# Reading a Minibinder Interface on a CYTH Domain-Containing Protein

## How the template sits

The target is a CYTH domain-containing protein from Mortierellaceae, and the binder is a 73-residue minibinder. Structures and binding effects alike are computer predictions here; nothing was measured.

Target sequence: MEIEIKIRLPTEEDTAKLEHALGGSPIISEDQDNVFFEGVHKELIKNKLVFRIRIIEKAGKDPIAVVALKGNAVLVDGIAKVEEEEETIDIKVARQIIDDPNLIPEAAKSHRLLKKIVDRVPCNDGYTHMGRFKNVRHKYQWQDYLVEVDRTMYPHGIAYEVEIESTDPEKAKAHL
Starting design: RERETIYIDLIAIAVELSNSNLSDEEKYNVFRKKLEKVGFPNELVPDLWEIVRNFKGDEEEAKLLAKVPEFDS

Predicted structure:
């Protein structure tokens, strides 16, 4: 189990200042397209689960697709803990599911995390879209940490987030 | 791949502290202890504190900004 810390920042100015402190030049820049899914009767949120497919694009690289299953979190005093699982899936399959969510049960026959989602919370009348958002992710190596800075475009504005994860396997174990 | 994510919403913390009767010193100590408890790097705590102490949005603005998928239930 890997541990990461995710932090919301209020403004572009605060985000840019942090990026300057991290060295100002990210080692990787990614465009991410996040598509969220739900059962047509809201079966996933009723079971406190979030289901996302993310298409990740980097300059000079073929796009990849990642499925994520997240536990739903409630913030208490601005802090919450959420477990999540991720698995890379075939990009063609991911794009087909994004186009038609009712292909999820068939795709689950050959993809471990999709099968886990389908088996854990049966959605007998099918799946639908819940939302879709794009973000730009900048990755920095800072000391023994991987730091990821996200700018996510929503209709009401831009959200700014930072994720911090230890790159030292012994440090990661110690925090568990 | 499995992981645990610890979410820290600085906007929510800023609103909570702004509604308190604590002194600036007491607010900083509350903030610092929250981050230390979850293992946040101490070297970055002062940078985050500047964000919290300078936050000027109201509660409604903070709630709108906090409605991202990764923080909503």
């Amino acid at each position: 189990m890997e541990i990461e810390i995710k932090i919301r920042l209020p403004t572009e100015e605060d985000t840019a200042k942090l990026e300057h402190a991290l060295g100002g030049s990210p080692i990787i820049s990614e465009d991410q397209d996040n598509v969220f899914f739900e059962g047509v009767h809201k079966e996933l949120i009723k079971n406190k689960l979030v289901f996302r497919i993310r298409i990740i694009e980097k300059a000079g690289k073929d796009p990849i697709a990642v499925v994520a299953l997240k536990g739903n979190a409630v913030l208490v005093d601005g802090i919450a803990k959420v477990e999540e699982e991720e698995e890379t899936i075939d990009i063609k399959v991911a794009r087909q599911i994004i186009d038609d969510p009712n292909l999820i049960p068939e795709a689950a026959k050959s993809h471990r995390l999709l099968k886990k989602i389908v088996d854990r919370v049966p959605c007998n009348d099918g799946y639908t879209h819940m939302g879709r958002f794009k973000n730009v992710r900048h990755k920095y190596q800072w000391q023994d940490y991987l730091v990821e800075v996200d700018r996510t475009m929503y209709p009401h504005g831009i959200a700014y987030e930072v994720e911090i994860e230890s790159t030292d396997p012994e440090k990661a174990k110690a925090h568990l | 791949r499995e992981r645990e994510t610890i979410y820290i919403d600085l906007i929510a913390i800023a609103v909570e502290l702004s509604n308190s009767n604590l002194s600036d010193e007491e607010k900083y100590n509350v903030f610092r202890k929250k981050l230390e408890k979850v293992g946040f790097p101490n070297e970055l705590v002062p940078d985050l504190w500047e964000i919290v102490r300078n936050f000027k949005g109201d509660e409604e603005e903070a709630k709108l900004l906090a409605k991202v998928p990764e923080f909503d239930s």

Strand 1 of the binder (residues 2–9) lies along the target, its backbone hydrogen-bonding with two target stretches, E2–R8 and G78–E86. The first stretch mixes acidic and basic residues; the second ends in a run of glutamates. Binder helix 3 and the loop before it meet the target's W142, while helix 4 and the tail approach F36, F133, Y154 and a basic patch that includes K6 and K70.

This design is the first template. Each variant is built on the current template and replaces it only if superior.

## Strand 1, helix 3 and the tail

The first variant is R1A/E4A/L44F/F71L. In the template, R1 forms salt bridges with the target's E2 and E165, E4 packs against M1, L44 packs on W142, and F71 in the tail only grazes R8. The variant is inferior by the score, and the template stays. Its modelled position is too uncertain for new contacts to be read, as in every variant below where none are given. Loss of the charge at R1 probably contributes.

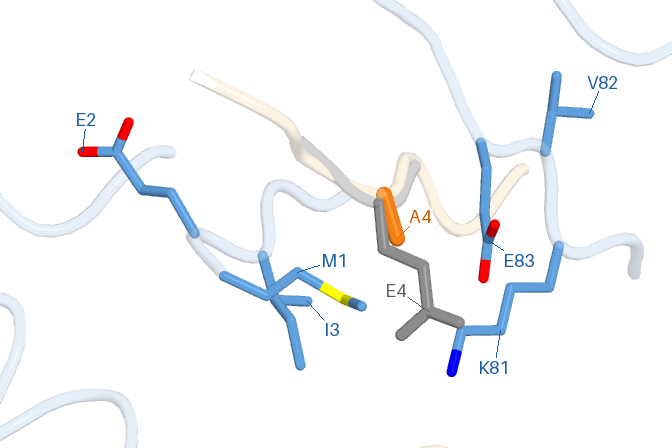
Close-up of E4A, with the old side chain gray, the new one orange and target residues M1, E2, I3, K81, V82 and E83 blue. Throughout, dashed lines are the polar contacts of just the one model drawn; some don't hold up in repeat predictions, and the text doesn't count them.

Next comes I13M/L44I/L65I/A66S. I13, in helix 1, brushes the target's D77 and G78; L44 packs on W142; L65 and A66, in helix 4, hydrogen-bond to R8 through their backbones. By the score this variant is far inferior, so the template is kept. The substitutions are mild, and the contacts don't explain so large a drop.

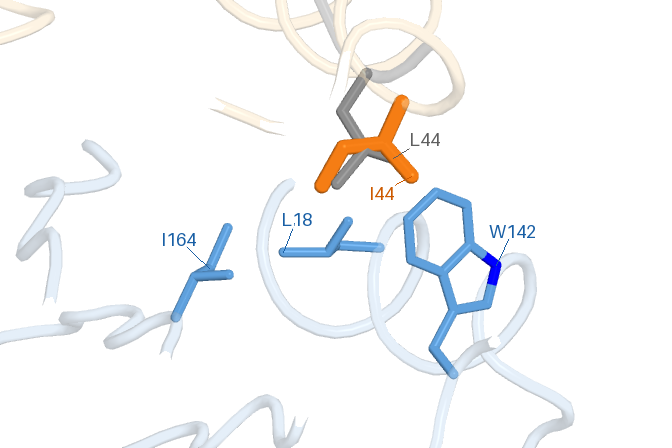
Close-up of L44I with target residues L18, W142 and I164.

R1H/K34E/F40H/D72N touches four regions. R1 holds its salt bridges, K34 in helix 2 lightly touches the target's D77 and I79, F40 packs on I5, I7 and I164, and D72 has no steady contact. The variant is expected to reduce affinity strongly, and the template is unchanged. One likely factor is F40H, which puts a more polar ring among aliphatic side chains.

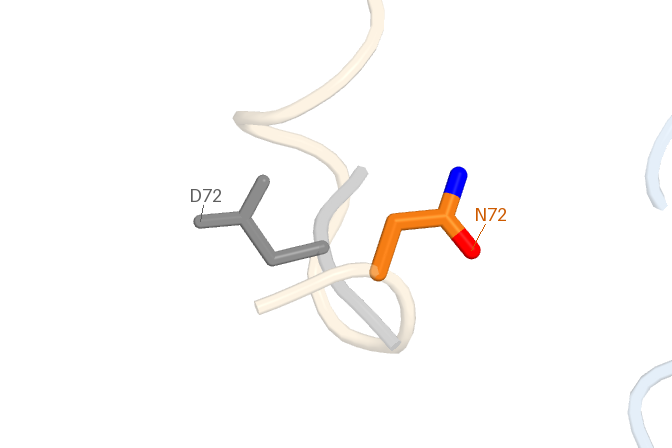
Close-up of D72N, where no target residue is close enough to be drawn.

## The middle of strand 1 and the loop at F55

Y7E/F55P pairs a strand residue with a loop residue. Y7 packs on the target's K6 and V82 and shares backbone hydrogen bonds with A80; F55 packs on P10. This variant is inferior by the score, leaving the template in place. E7 might have been expected to suit K6, so the loss of F55's aromatic ring beside P10 is the more plausible cause.

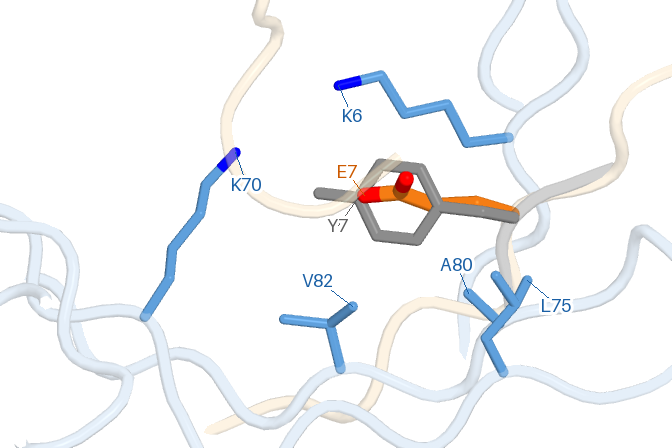
Close-up of Y7E with target residues K6, K70, L75, A80 and V82.

In E4Y/F55R/P69G/F71Q, E4 starts against the target's M1, F55 against P10, and P69, at the end of helix 4, against F36, F133 and Y154; F71 grazes R8. The variant is expected to reduce affinity, and the template holds. P69G probably hurts, since glycine has no side chain to offer that aromatic cluster.

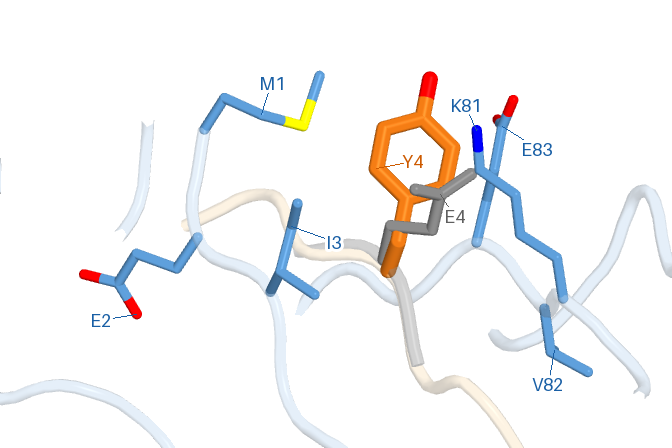
Close-up of E4Y with target residues M1, E2, I3, K81, V82 and E83.

## Helix 1 and its neighbors

L10E/F71L changes the start of helix 1, where L10 packs on the target's I7, and the tail, where F71 grazes R8. The result is far inferior by the score, so the template remains. A charged side chain facing hydrophobic I7 is a likely reason.

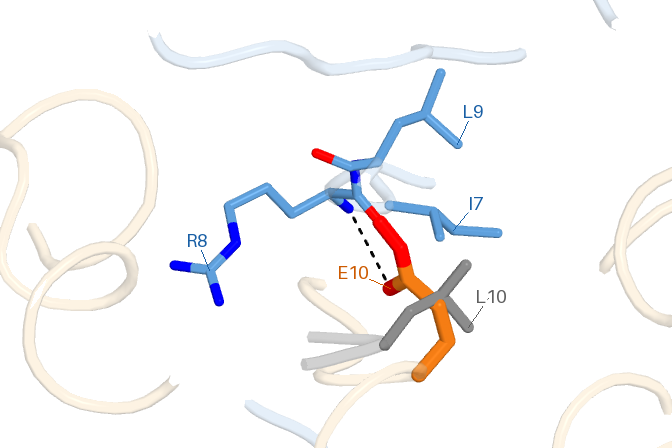
Close-up of L10E with target residues I7, R8 and L9.

I8W/E16K/F40Y/L65V follows. I8 packs on the target's I5 and I7, E16 in helix 1 sits near like-charged D77, F40 packs on I5, I7 and I164, and L65 uses its backbone to hydrogen-bond to R8. A strong reduction in affinity is expected, and the template survives. E16K should ease the repulsion at D77, so the trouble probably lies elsewhere, perhaps in the bulk of W8.

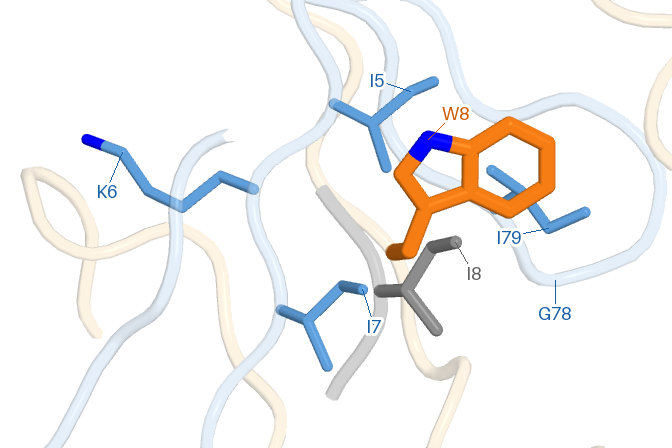
Close-up of I8W with target residues I5, K6, I7, G78 and I79.

I13H/E16N stays within helix 1: I13 brushes the target's D77 and G78, and E16 carries the same charge as nearby D77. The variant is inferior by the score and is set aside. Removing that like charge looks helpful on paper, so the contacts don't account for the result.

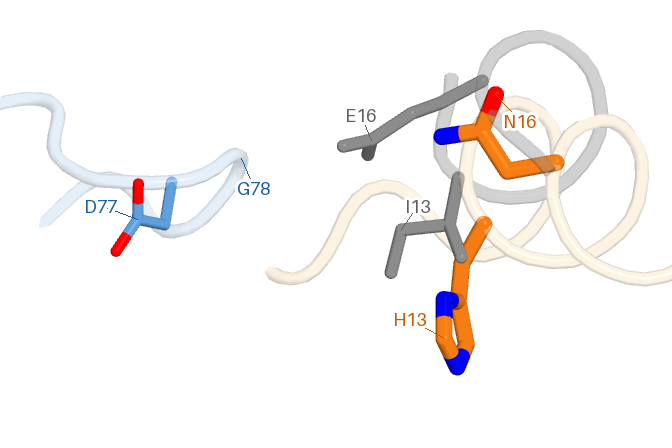
Close-up of I13H and E16N with target residues D77 and G78.

## The charged end of strand 1

R1Y/R3A alters two arginines. R1 forms salt bridges with the target's E2 and E165, and R3 with E4, E84 and E86. Affinity is expected to fall, and the template stands. Both substitutions discard a positive charge facing glutamates, which probably explains the decline.

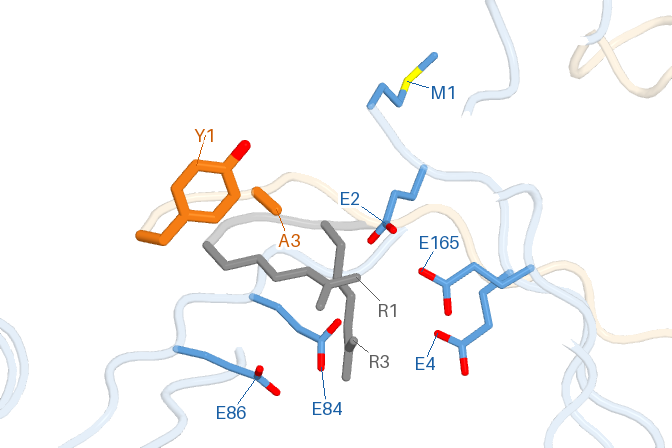
Close-up of R3A and R1Y with target residues M1, E2, E4, E84, E86 and E165.

I8L/S73I combines a strand residue packed on the target's I5 and I7 with a terminal residue that has no steady contact. It too is inferior by the score, so the template carries on. Leucine and isoleucine match in size and polarity, and the contacts give no clear reason.

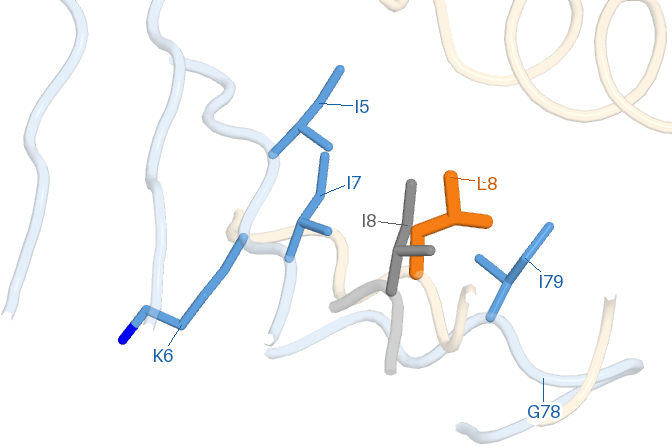
Close-up of I8L with target residues I5, K6, I7, G78 and I79.

In E2K/I6M/L44F/F71Y, E2 begins close to like-charged E85 of the target, I6 touches the target only through backbone hydrogen bonds with E4 and K6, L44 packs on W142, and F71 grazes R8. The variant is inferior by the score, and the template persists. K2 should sit better near E85, so the contacts leave the loss unexplained.

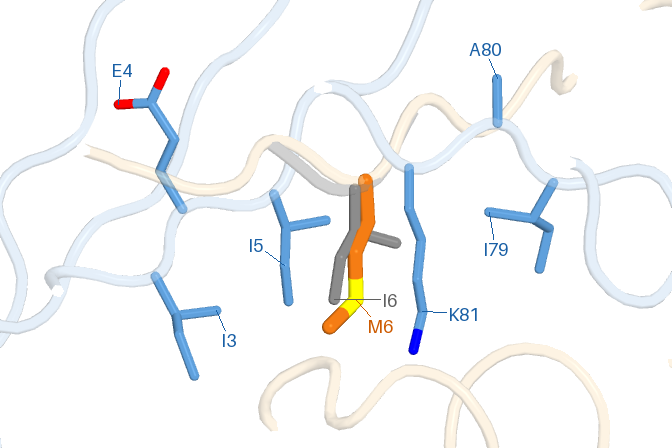
Close-up of I6M with target residues I3, E4, I5, I79, A80 and K81.

R3S/Y7F/F40I/L48I removes R3, with its salt bridges to the target's E4, E84 and E86; Y7, packed on K6 and V82; F40, packed on I5, I7 and I164; and L48 in helix 3, which only skims I7 and L9. The variant is far inferior by the score, and the template is retained. Serine cannot replace R3's charge, a probable contributor.

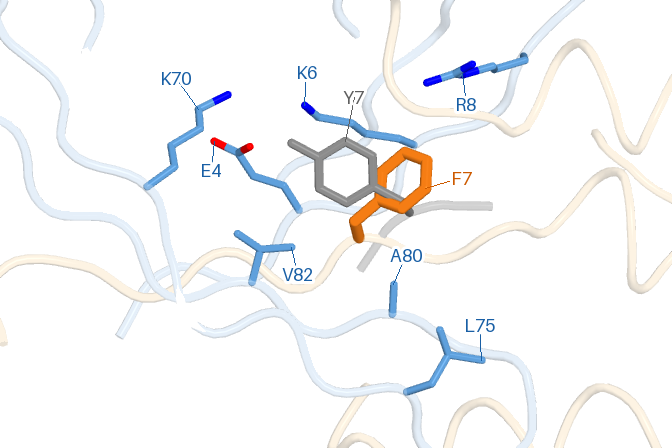
Close-up of Y7F with target residues E4, K6, R8, K70, L75, A80 and V82.

E2R/R3K/E4I/I6Q rewrites much of the strand. E2 starts near like-charged E85, R3 holds its salt bridges with the target's glutamates, E4 packs on M1, and I6 offers only backbone contacts. This variant is superior by the score and becomes the template. R2 now packs on the target's M1 and E85, K3 preserves the salt bridges, I4 stays on M1, and Q6 gains packing on K81. Replacing a like charge near E85 may help, although E2K does the same within an inferior set. The four effects cannot be separated.

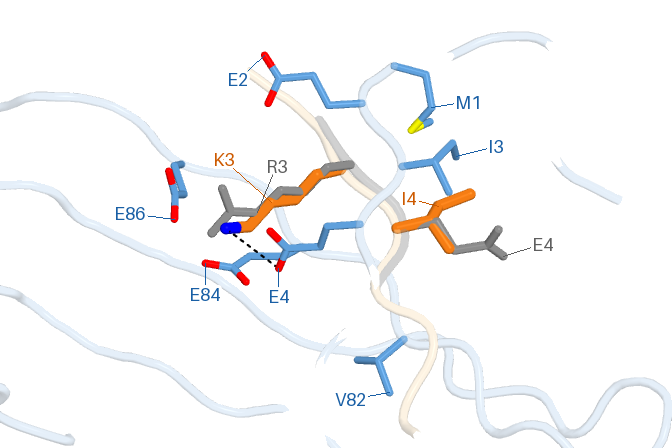
Close-up of R3K and E4I with target residues M1, E2, I3, E4, V82, E84 and E86.

## Strand 1 meets helix 4

Y7R/L65N builds on that new template. Y7 packs on the target's K6 and V82, while L65 hydrogen-bonds to R8 through its backbone. The pair is expected to enhance affinity, and it becomes the template in turn. R7 keeps the backbone pairing with A80 but sits near like-charged K6 and K70; N65 keeps its backbone bond and also packs on R8. Charge at position 7 doesn't explain the gain, and neither substitution can be credited alone.

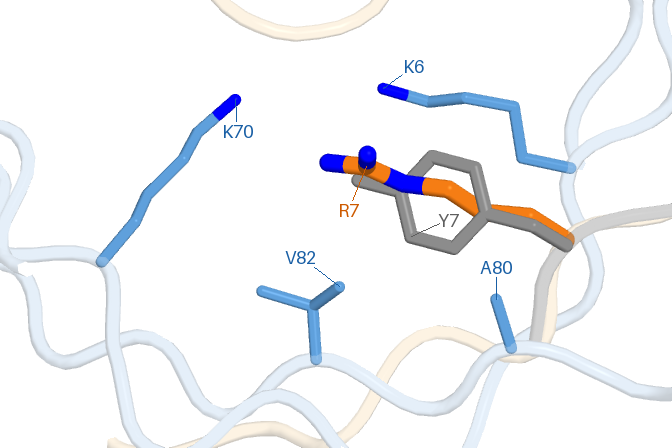
Close-up of Y7R with target residues K6, K70, A80 and V82.

## Helix 3 and the aromatic tail

I11V/L44K/L48M/F71Y is made on the latest template. There, I11 packs on the target's P10, L44 on L22 and W142, and L48 on L18; F71 now packs on F36, M130 and F133, with a backbone hydrogen bond to Y154. The variant is far inferior by the score, so the template is kept. L44K probably hurts by placing a charge against L22 and W142.

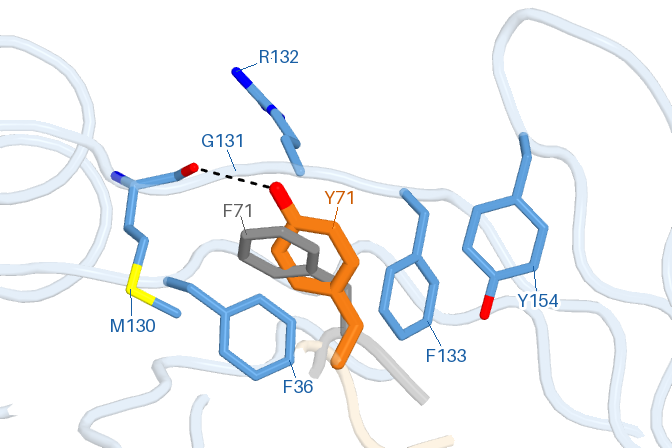
Close-up of F71Y with target residues F36, M130, G131, R132, F133 and Y154.

## The complete design

The best design overall therefore carries E2R/R3K/E4I/I6Q and Y7R/L65N. It is far superior to the starting design by the score, with a confidently modelled interface.

Final design: RRKITQRIDLIAIAVELSNSNLSDEEKYNVFRKKLEKVGFPNELVPDLWEIVRNFKGDEEEAKLNAKVPEFDS

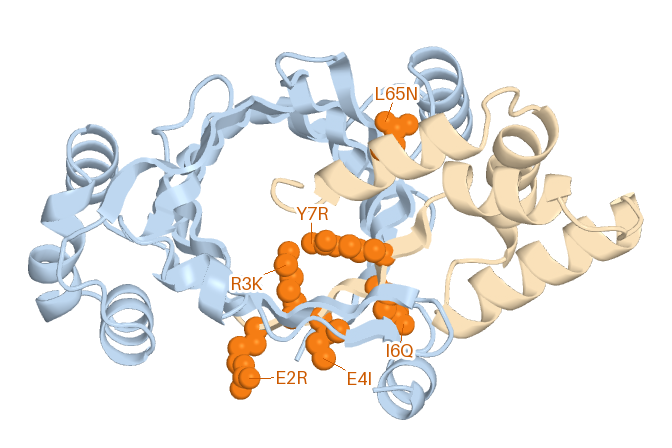
The whole final complex, with the target pale blue, the binder pale orange and the side chains that differ from the start as orange spheres.

## What this target wants from a binder

The predictions favor a strand that keeps its backbone pairing with both target stretches. Position 3 has the clearest pattern: arginine or lysine can meet E4, E84 and E86, while sets with alanine or serine there are inferior. Arginine at position 2 and isoleucine at position 4 appear in a superior set, but their separate value is unproven. So is that of R7 and N65.

Around the strand, the predictions favor hydrophobic side chains: I8 and L10 near I7, F40 among I5, I7 and I164, L44 against W142, and F55 beside P10. Every set that changes one of these is inferior, even when the replacement is similar, though companion substitutions blur the blame. At the far end, P69 and F71 can serve the aromatic cluster, and an acidic tail suits K6 and K70.

What to avoid, on this evidence, is losing positive charge opposite the glutamates or placing charge in the hydrophobic contacts. Relieving an apparent repulsion is no guarantee either: both substitutions at E16 sit in inferior sets.